# Side-chain replacements in a minibinder against 8-oxoguanine DNA glycosylase

Target, 8-oxoguanine DNA glycosylase from Pseudomonadota: MQQTVFIKQQNASYLKLDLPFETQEIIPNVSWGSVLEFPSIAYWVYKVIERRTTKTQINYKLGNSLLEETGACLLGGHGIPAEIGLAAFEHIKANKVFNGQNYDREHLTNLLSRPLQLKNGRSVKYRFAKQKAQYLEDAIRKINSSKAPETSGKELRNWLLDIKGIGPKTASWIARNWLNANDVAILDIHILRAGILAGFFPEDLNVEKNYFELEEIFLNVAKAIKIDASELDAVIWYEMQRSKTALQLLNSRKIRQPKKAKRDIEMSFSFTYQSSADPYKVAII

Starting minibinder, 84 residues: MVLEVLKSDRVGPFDFLDRKSTLDYIREVAEEKGLSFDEEPEIEAIDLKVYNLDDKYAVLIFMDKSEVVILDWEEAKKKLKEYF

Predicted starting complex, target first:
């Protein structure tokens, strides 16, 4: 028994996609699910095939060397709008930092402290000049002083983890994009959410503590459905990061509830009527 | 009172949530203002972490928004109620 969906192509023809039936297992205890049910594994295979029909290739590589790619990723990140991170990268690149110019932390701080010119002509301030200068100095020194392994994405990713400011997600991004690797995956909360909802991630794991365990599961799923991990993680990420439906599903399954609290925040936020026996206990509003 | 709001876009290669660099920045803010930073989360959920600065401020890390907000506990309680 199969499930079938038709995908309209740009030339007005249709691609017939036949998938295994929704109860058929991909790996032990993980089934295809309905292709009509967001966000089942069958749904994601449909989305991957649908994206292929556009014949649009998205190249996320920013630099012309491993050093430049690493620098681009370090200059972006948490709290940095993409436009500003890119402007900082282009500014550092234009000052030939990646071509052997002075890369000491004081010089890099000065470069990053100057207003950045955006594409629309606006000038903006880069907030993380001191921190990112330190990260860049350490990264440039490491990459210049030793040969990065480029035999596999996993080897390169693990080597990159020793660079200050680079965690598992960033290292996987650099390795995946620099080598076109499919033996690593770029995992974040959006991939984790999708995997939990599709039934292939355990609900008790998280990206910070369990990145490599989650990656192994994700790679096994990708292999089982015969989709490159790099294609699968990109498709999932683009849809999940804006999905209100995903939030509704997570809430209905009570997945977003706190697993642990160091203290009872509800007790800290509530006024409680207290008996006269303990006049010193005050609820915090 | 909101001490800090850090936001990034949800686009391409610059939507990297690197916990290590975020914690380094929070440490820097705490040192700059003379606040103690307890690096054990006050609240841990699948998509949100909350840290305590000196019992005065909360650090809210919204993992799905790539956003960090540092604000007093009064305002933090309001945001946490809206989030949950």
């Amino acid at each position: 028994m199969q499930q079938t969906v038709f995908i309209k192509q740009q030339n007005a023809s249709y691609l017939k996609l036949d998938l295994p039936f929704e109860t058929q297992e991909i790996i032990p205890n993980v089934s295809w699910g309905s292709v009509l049910e967001f966000p089942s594994i069958a749904y994601w295979v449909y989305k991957v095939i649908e994206r292929r029909t556009t014949k649009t290739q998205i190249n996320y590589k920013l630099g012309n060397s491993l050093l430049e790619e690493t620098g681009a990723c370090l200059l972006g990140g948490h709290g940095i709008p993409a436009e500003i991170g890119l402007a900082a990268f282009e500014h550092i690149k234009a000052n030939k930092v990646f071509n052997g110019q002075n890369y000491d932390r004081e010089h890099l701080t000065n470069l990053l402290s100057r207003p950045l010119q955006l594409k629309n002509g606006r000038s903006v301030k880069y907030r993380f000049a001191k921190q990112k200068a330190q990260y860049l100095e350490d990264a440039i020194r490491k990459i210049n002083s030793s040969k990065a392994p480029e035999t596999s994405g996993k080897e390169l990713r693990n080597w990159l983890l020793d660079i200050k400011g680079i965690g598992p997600k960033t290292a996987s991004w650099i390795a995946r994009n620099w080598l076109n690797a499919n033996d690593v995956a770029i995992l974040d909360i959006h991939i984790l959410r999708a995997g939990i909802l599709a039934g292939f991630f355990p609900e008790d794991l998280n990206v910070e503590k369990n990145y490599f365990e989650l990656e192994e599961i994700f790679l096994n799923v990708a292999k089982a459905i015969k989709i490159d991990a790099s294609e699968l993680d990109a498709v999932i990420w683009y849809e999940m990061q804006r999905s209100k439906t995903a939030l509704q599903l997570l809430n209905s399954r009570k997945i977003r509830q706190p697993k642990k609290a160091k203290r009872d925040i509800e007790m800290s936020f509530s006024f409680t009527y207290q008996s006269s026996a303990d006049p010193y206990k005050v609820a915090i509003i | 009172m909101v001490l800090e709001v850090l936001k990034s876009d949800r686009v391409g290669p610059f939507d990297f949530l690197d916990r290590k660099s975020t914690l380094d920045y929070i440490r820097e803010v705490a040192e700059e203002k003379g606040l103690s930073f307890d690096e054990e989360p006050e609240i841990e959920a699948i998509d949100l972490k909350v840290y305590n600065l000196d019992d005065k401020y909360a650090v809210l890390i919204f993992m799905d928004k790539s956003e960090v907000v540092i604000l007093d506990w009064e305002e933090a309680k309001k945001k946490l109620k809206e989030y949950f």

The site spans the target's H78/G79 loop, R127 and F128, the G167 to W173 segment, a patch around I189, R193 and E208, and residues R256 to R263, where a target strand pairs with the binder's second strand. All structures are modelled, and each effect comes from comparing predicted interfaces, not from measurement. Each mutant is built on and compared with the template, the best design so far.

## 1. L6->S

L6, in the binder's first strand, only grazes target G79, R127 and F128. Scoring L6->S suggests better binding.

S6 hydrogen-bonds to the backbone of target G79. Binder Y25 gains packing on target H78 and G79, and binder E28 on F128, while binder S8 loses its packing. A small polar side chain probably lets this loop sit closer. The mutant becomes the template.

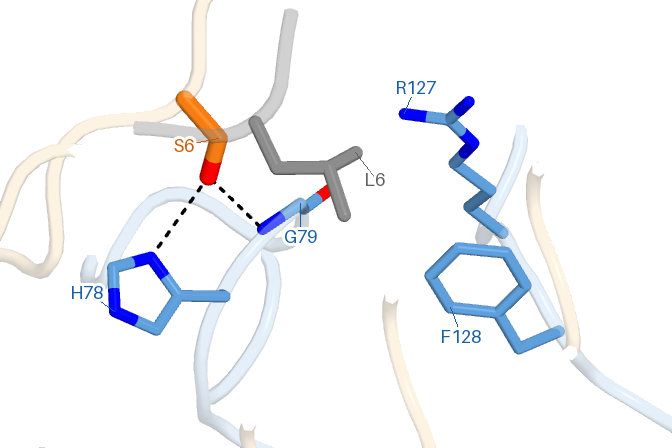
L6->S beside target H78, G79, R127 and F128, with the old side chain gray, the new one orange and target residues blue. In every panel, a dashed line is a polar contact in that particular model; the discussion ignores those that don't recur across predictions.

## 2. D15->H and F84->R

Binder loop residue D15 forms a salt bridge with target K169 but lies near the like-charged D188. Terminal F84 rests on target P258. With both replacements, the mutant is predicted to bind about as tightly as the template.

H15 hardly reaches target G77, and R84 lies against target S270 and F271. Losing an attraction and a repulsion together may roughly balance. The template stays.

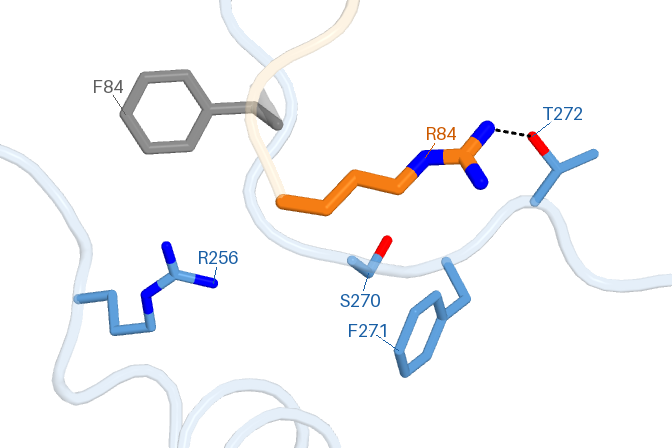
F84->R with target R256, S270, F271 and T272.

## 3. D15->H and I46->M

D15 again starts paired with target K169, and binder loop residue I46 packs against target L192, I255 and R256. Predicted binding for this pair is down relative to the template.

H15 touches K169 without the salt bridge, and M46 adds target I189 to its neighbours. The pose shifts, and binder D9 leaves target A82. That displacement may outweigh the added packing, but neither replacement can be blamed alone. Both are dropped.

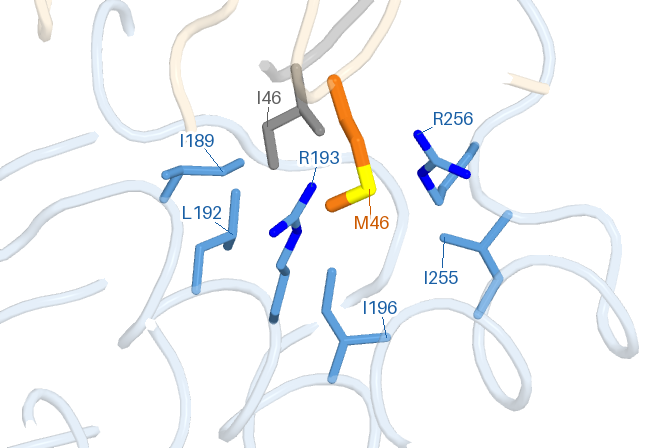
I46->M among target I189, L192, R193, I255 and R256.

## 4. I43->E

I43, in the binder's second strand, packs on target P258. With I43->E installed, the model expects an equivalent binder.

E43 still touches P258, so the carbon portion of glutamate probably stands in for isoleucine. The template is unchanged.

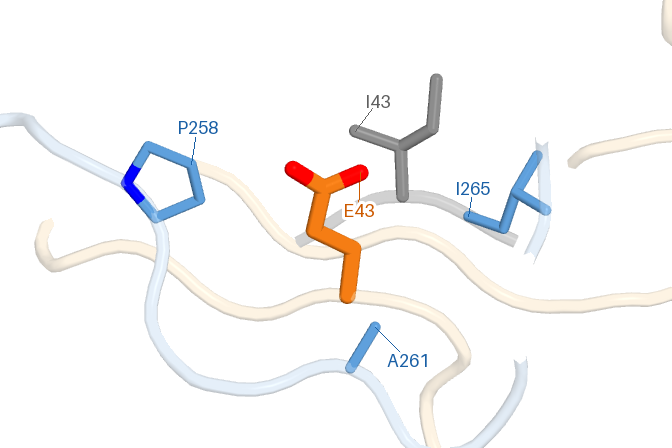
I43->E near target P258, A261 and I265.

## 5. F14->M

Binder loop residue F14 lies against target W173, R176 and I186. With F14->M applied, predicted binding is maintained.

M14 finds no stable partner, while binder S6 gains packing on target H78 and binder E42 a backbone hydrogen bond with R263. Either the ring contributes little or these gains compensate. The replacement is not kept.

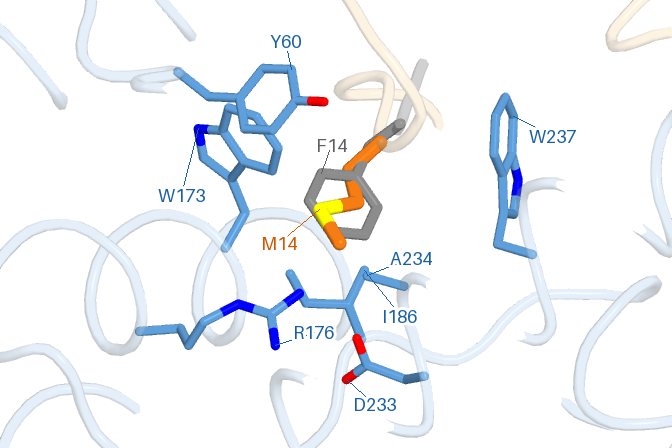
F14->M with target Y60, W173, R176 and I186.

## 6. S6->L and F16->P

S6 hydrogen-bonds to target G79, and binder loop residue F16 has no consistent contact in this template. The computed consequence of the two replacements is a loss of binding.

P16 meets target W173. L6 packs on target G79, R127 and F128, but the hydrogen bond disappears, as does binder Y25's packing on H78 and G79. This reversal agrees with mutant 1, though proline may also strain its loop. The template stays.

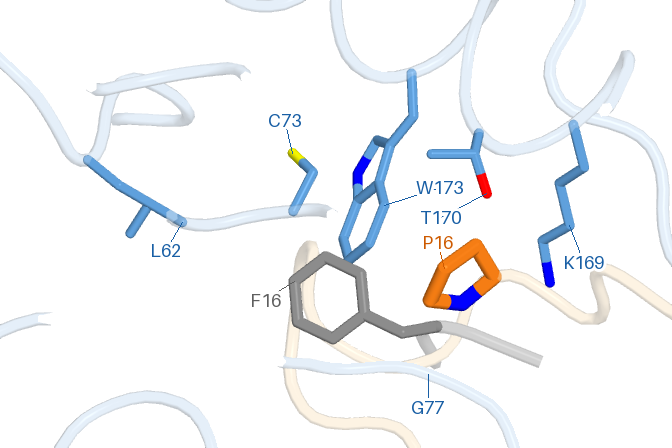
F16->P with target C73, K169, T170 and W173.

## 7. E42->I

E42, in the binder's second strand, holds no lasting target contact in this comparison. Scoring E42->I suggests unchanged binding.

I42 makes a backbone hydrogen bond with target A261 and packs on I265, while binder I43 loses target P258. Isoleucine suits a strand, but the contacts seem merely redistributed. It is not carried forward.

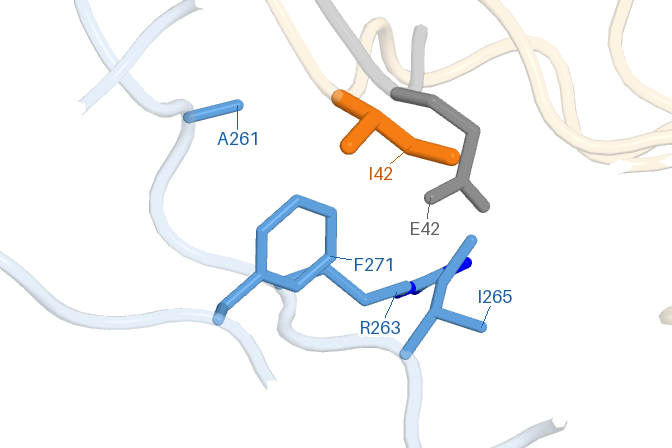
E42->I beside target A261, R263, I265 and F271.

## 8. E28->L and F84->R

E28, in the binder's first helix, packs on target F128 and Q131 and hydrogen-bonds to Q131. F84 rests on target P258. This mutant is predicted to bind more tightly than the template.

L28 keeps the packing without the hydrogen bond, and R84 makes a backbone hydrogen bond to target R256. Leucine plausibly suits the aromatic F128 better than a carboxylate does. F84->R brought no net gain in mutant 2, but it had a different partner there, so the credit remains shared. Both enter the template.

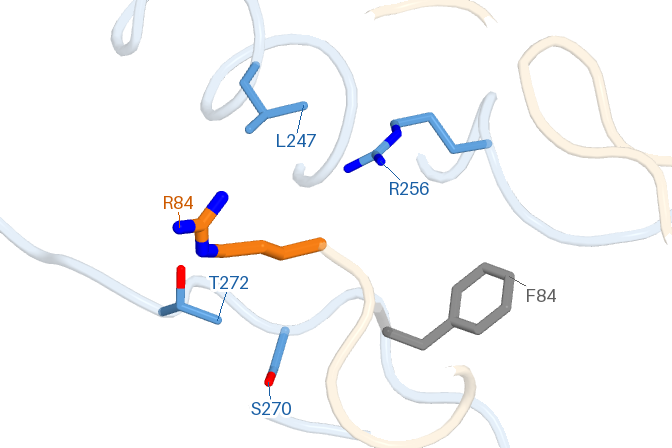
F84->R with target L247, R256, S270 and T272.

## 9. D18->W

Binder loop residue D18 nestles against target G167, P168 and K169, hydrogen-bonding to the backbone of G167, K169 and T170 and to the T170 side chain. For D18->W, predicted binding is far below the template's.

The model cannot place this mutant reliably, so its contacts are unknown. Aspartate probably caps the start of a target helix, accepting hydrogen bonds from exposed backbone amides, which bulky tryptophan cannot do. D18 stays.

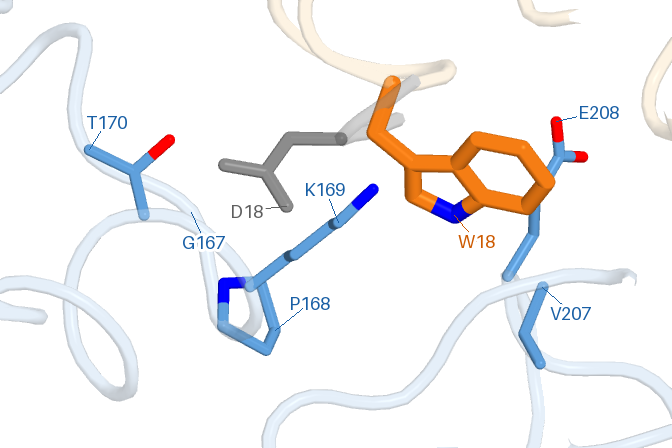
D18->W with target G167, P168, K169 and T170.

## 10. F14->M and R19->Y

In this template F14 touches target L62, and R19, in the binder's first helix, only brushes target E208. With both replacements installed, the model expects a superior binder.

M14 again has no stable partner, whereas Y19 packs on E208. Binder L17 and T22 gain target H78, and binder P13 gains target Y60. Tyrosine may offer a firmer surface than flexible arginine. F14->M alone was neutral, which points toward Y19, but that was on an earlier template. Both are carried forward.

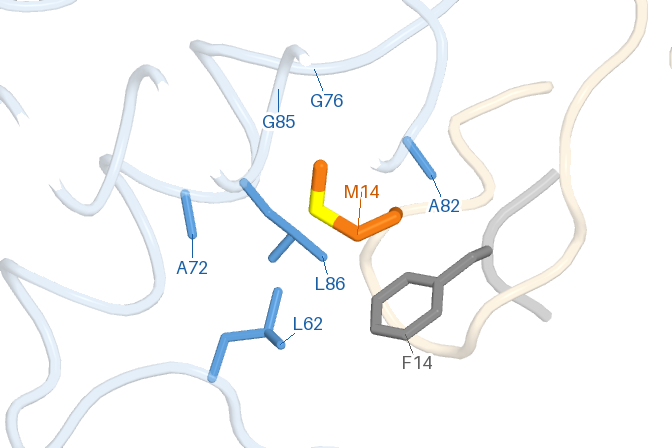
F14->M with target L62, A72, G76 and A82.

## 11. K20->M and K49->L

K20, in the binder's first helix, hydrogen-bonds to the backbone of target I166 and packs on G167. K49, in the third strand, forms a salt bridge with target E208. With both replacements applied, binding is predicted to be reduced.

M20 touches target G165, and L49 touches E208 and K209. Both lysines' polar interactions are gone, and binder D64 loses its hydrogen bond to target H190. Nonpolar packing appears a poor substitute, though the two costs cannot be separated. The template stays.

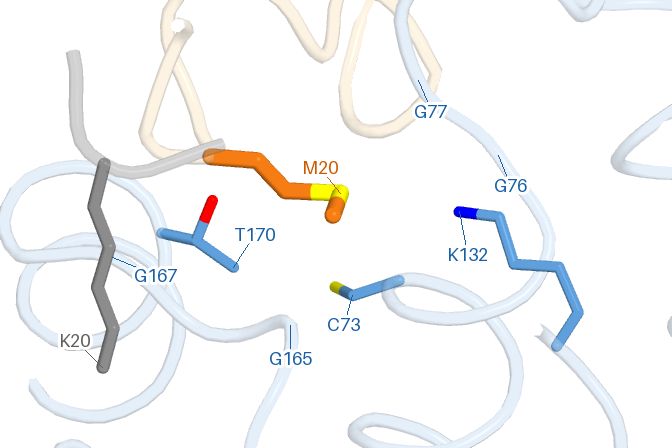
K20->M near target G77, G165, G167 and T170.

## 12. E4->K

E4, in the binder's first strand, forms a salt bridge with target R127. The computed consequence of E4->K is a large loss of binding.

The pose shifts, leaving K4 faintly touching target Y238, and binder S6 loses its hydrogen bonds to target H78 and G79. Charge reversal probably turns attraction to R127 into repulsion and unseats the strand. E4 is retained.

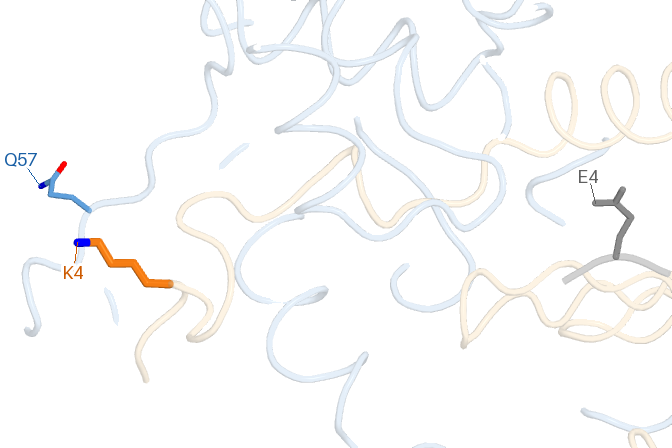
E4->K with target Q57.

## 13. S8->A

Binder loop residue S8 makes only glancing contact with target H78. Scoring S8->A suggests unchanged binding.

A8 packs on H78, while binder L80 loses target M267. The serine hydroxyl seems dispensable, but removing it brings no clear benefit. The template stays.

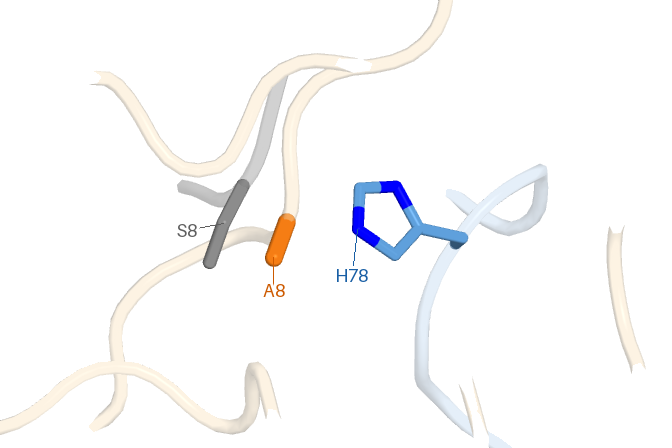
S8->A beside target H78.

## 14. E42->I and I46->M

E42 now shares a backbone hydrogen bond with target K262 and a salt bridge with R263. I46 packs on target L192, I255 and R256. The double mutant is predicted to bind about as tightly as the template.

I42 only packs on K262, and M46 contacts target I189, L250 and I255. The new packing may offset the lost polar contacts, and methionine is evidently tolerated in this combination. Neither replacement is kept.

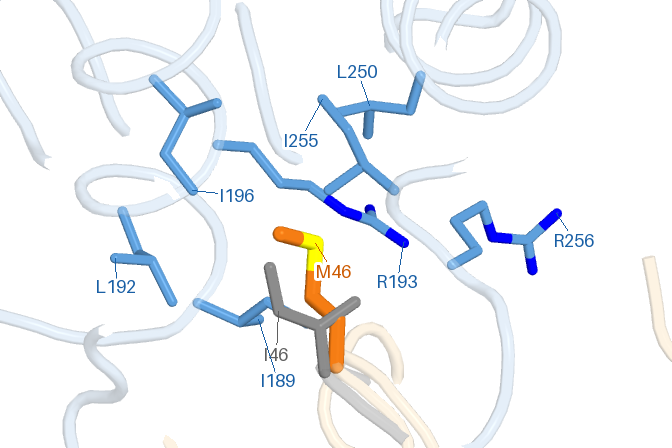
I46->M among target I189, L192, L250, I255 and R256.

## What the predictions favor

The best design is mutant 10, carrying L6->S, F14->M, R19->Y, E28->L and F84->R. Its modelled interface is confident, and it is predicted to bind far better than the start.

Final sequence: MVLEVSKSDRVGPMDFLDYKSTLDYIRLVAEEKGLSFDEEPEIEAIDLKVYNLDDKYAVLIFMDKSEVVILDWEEAKKKLKEYR

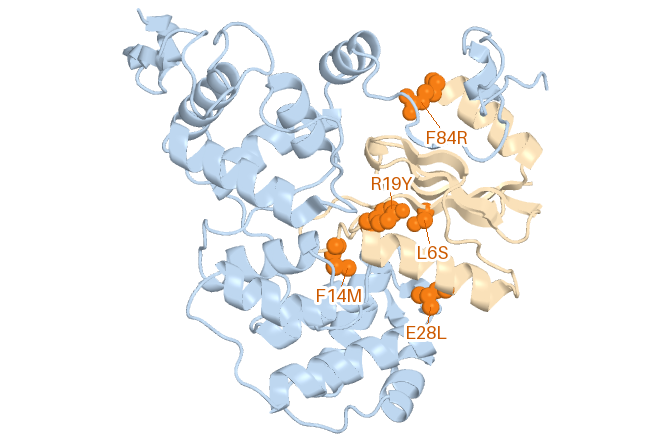
The whole final complex, with the target pale blue, the binder pale orange and the side chains that differ from the start as orange spheres.

The predictions most clearly favor an acid at binder position 4, facing target R127, and aspartate at 18, against the G167 to T170 backbone. Position 6 prefers small, polar serine to leucine beside target H78 and G79. With less certainty, since they changed in pairs, the models favor leucine at 28 against target F128, tyrosine at 19 against E208, and lysines at 20 and 49. Binder M14 and R84 hold no steady contacts in the final model.

Binder residues 42 to 44 pair with the target's strand, and 42 and 43 accept either isoleucine or glutamate. Nonpolar I46 sits against target L192 and I255. Binder D47 and D64 form salt bridges with target R193, though neither was varied.

The predictions argue against positive charge at 4, tryptophan's bulk at 18, and trading away the polar contacts of both lysines for nonpolar packing.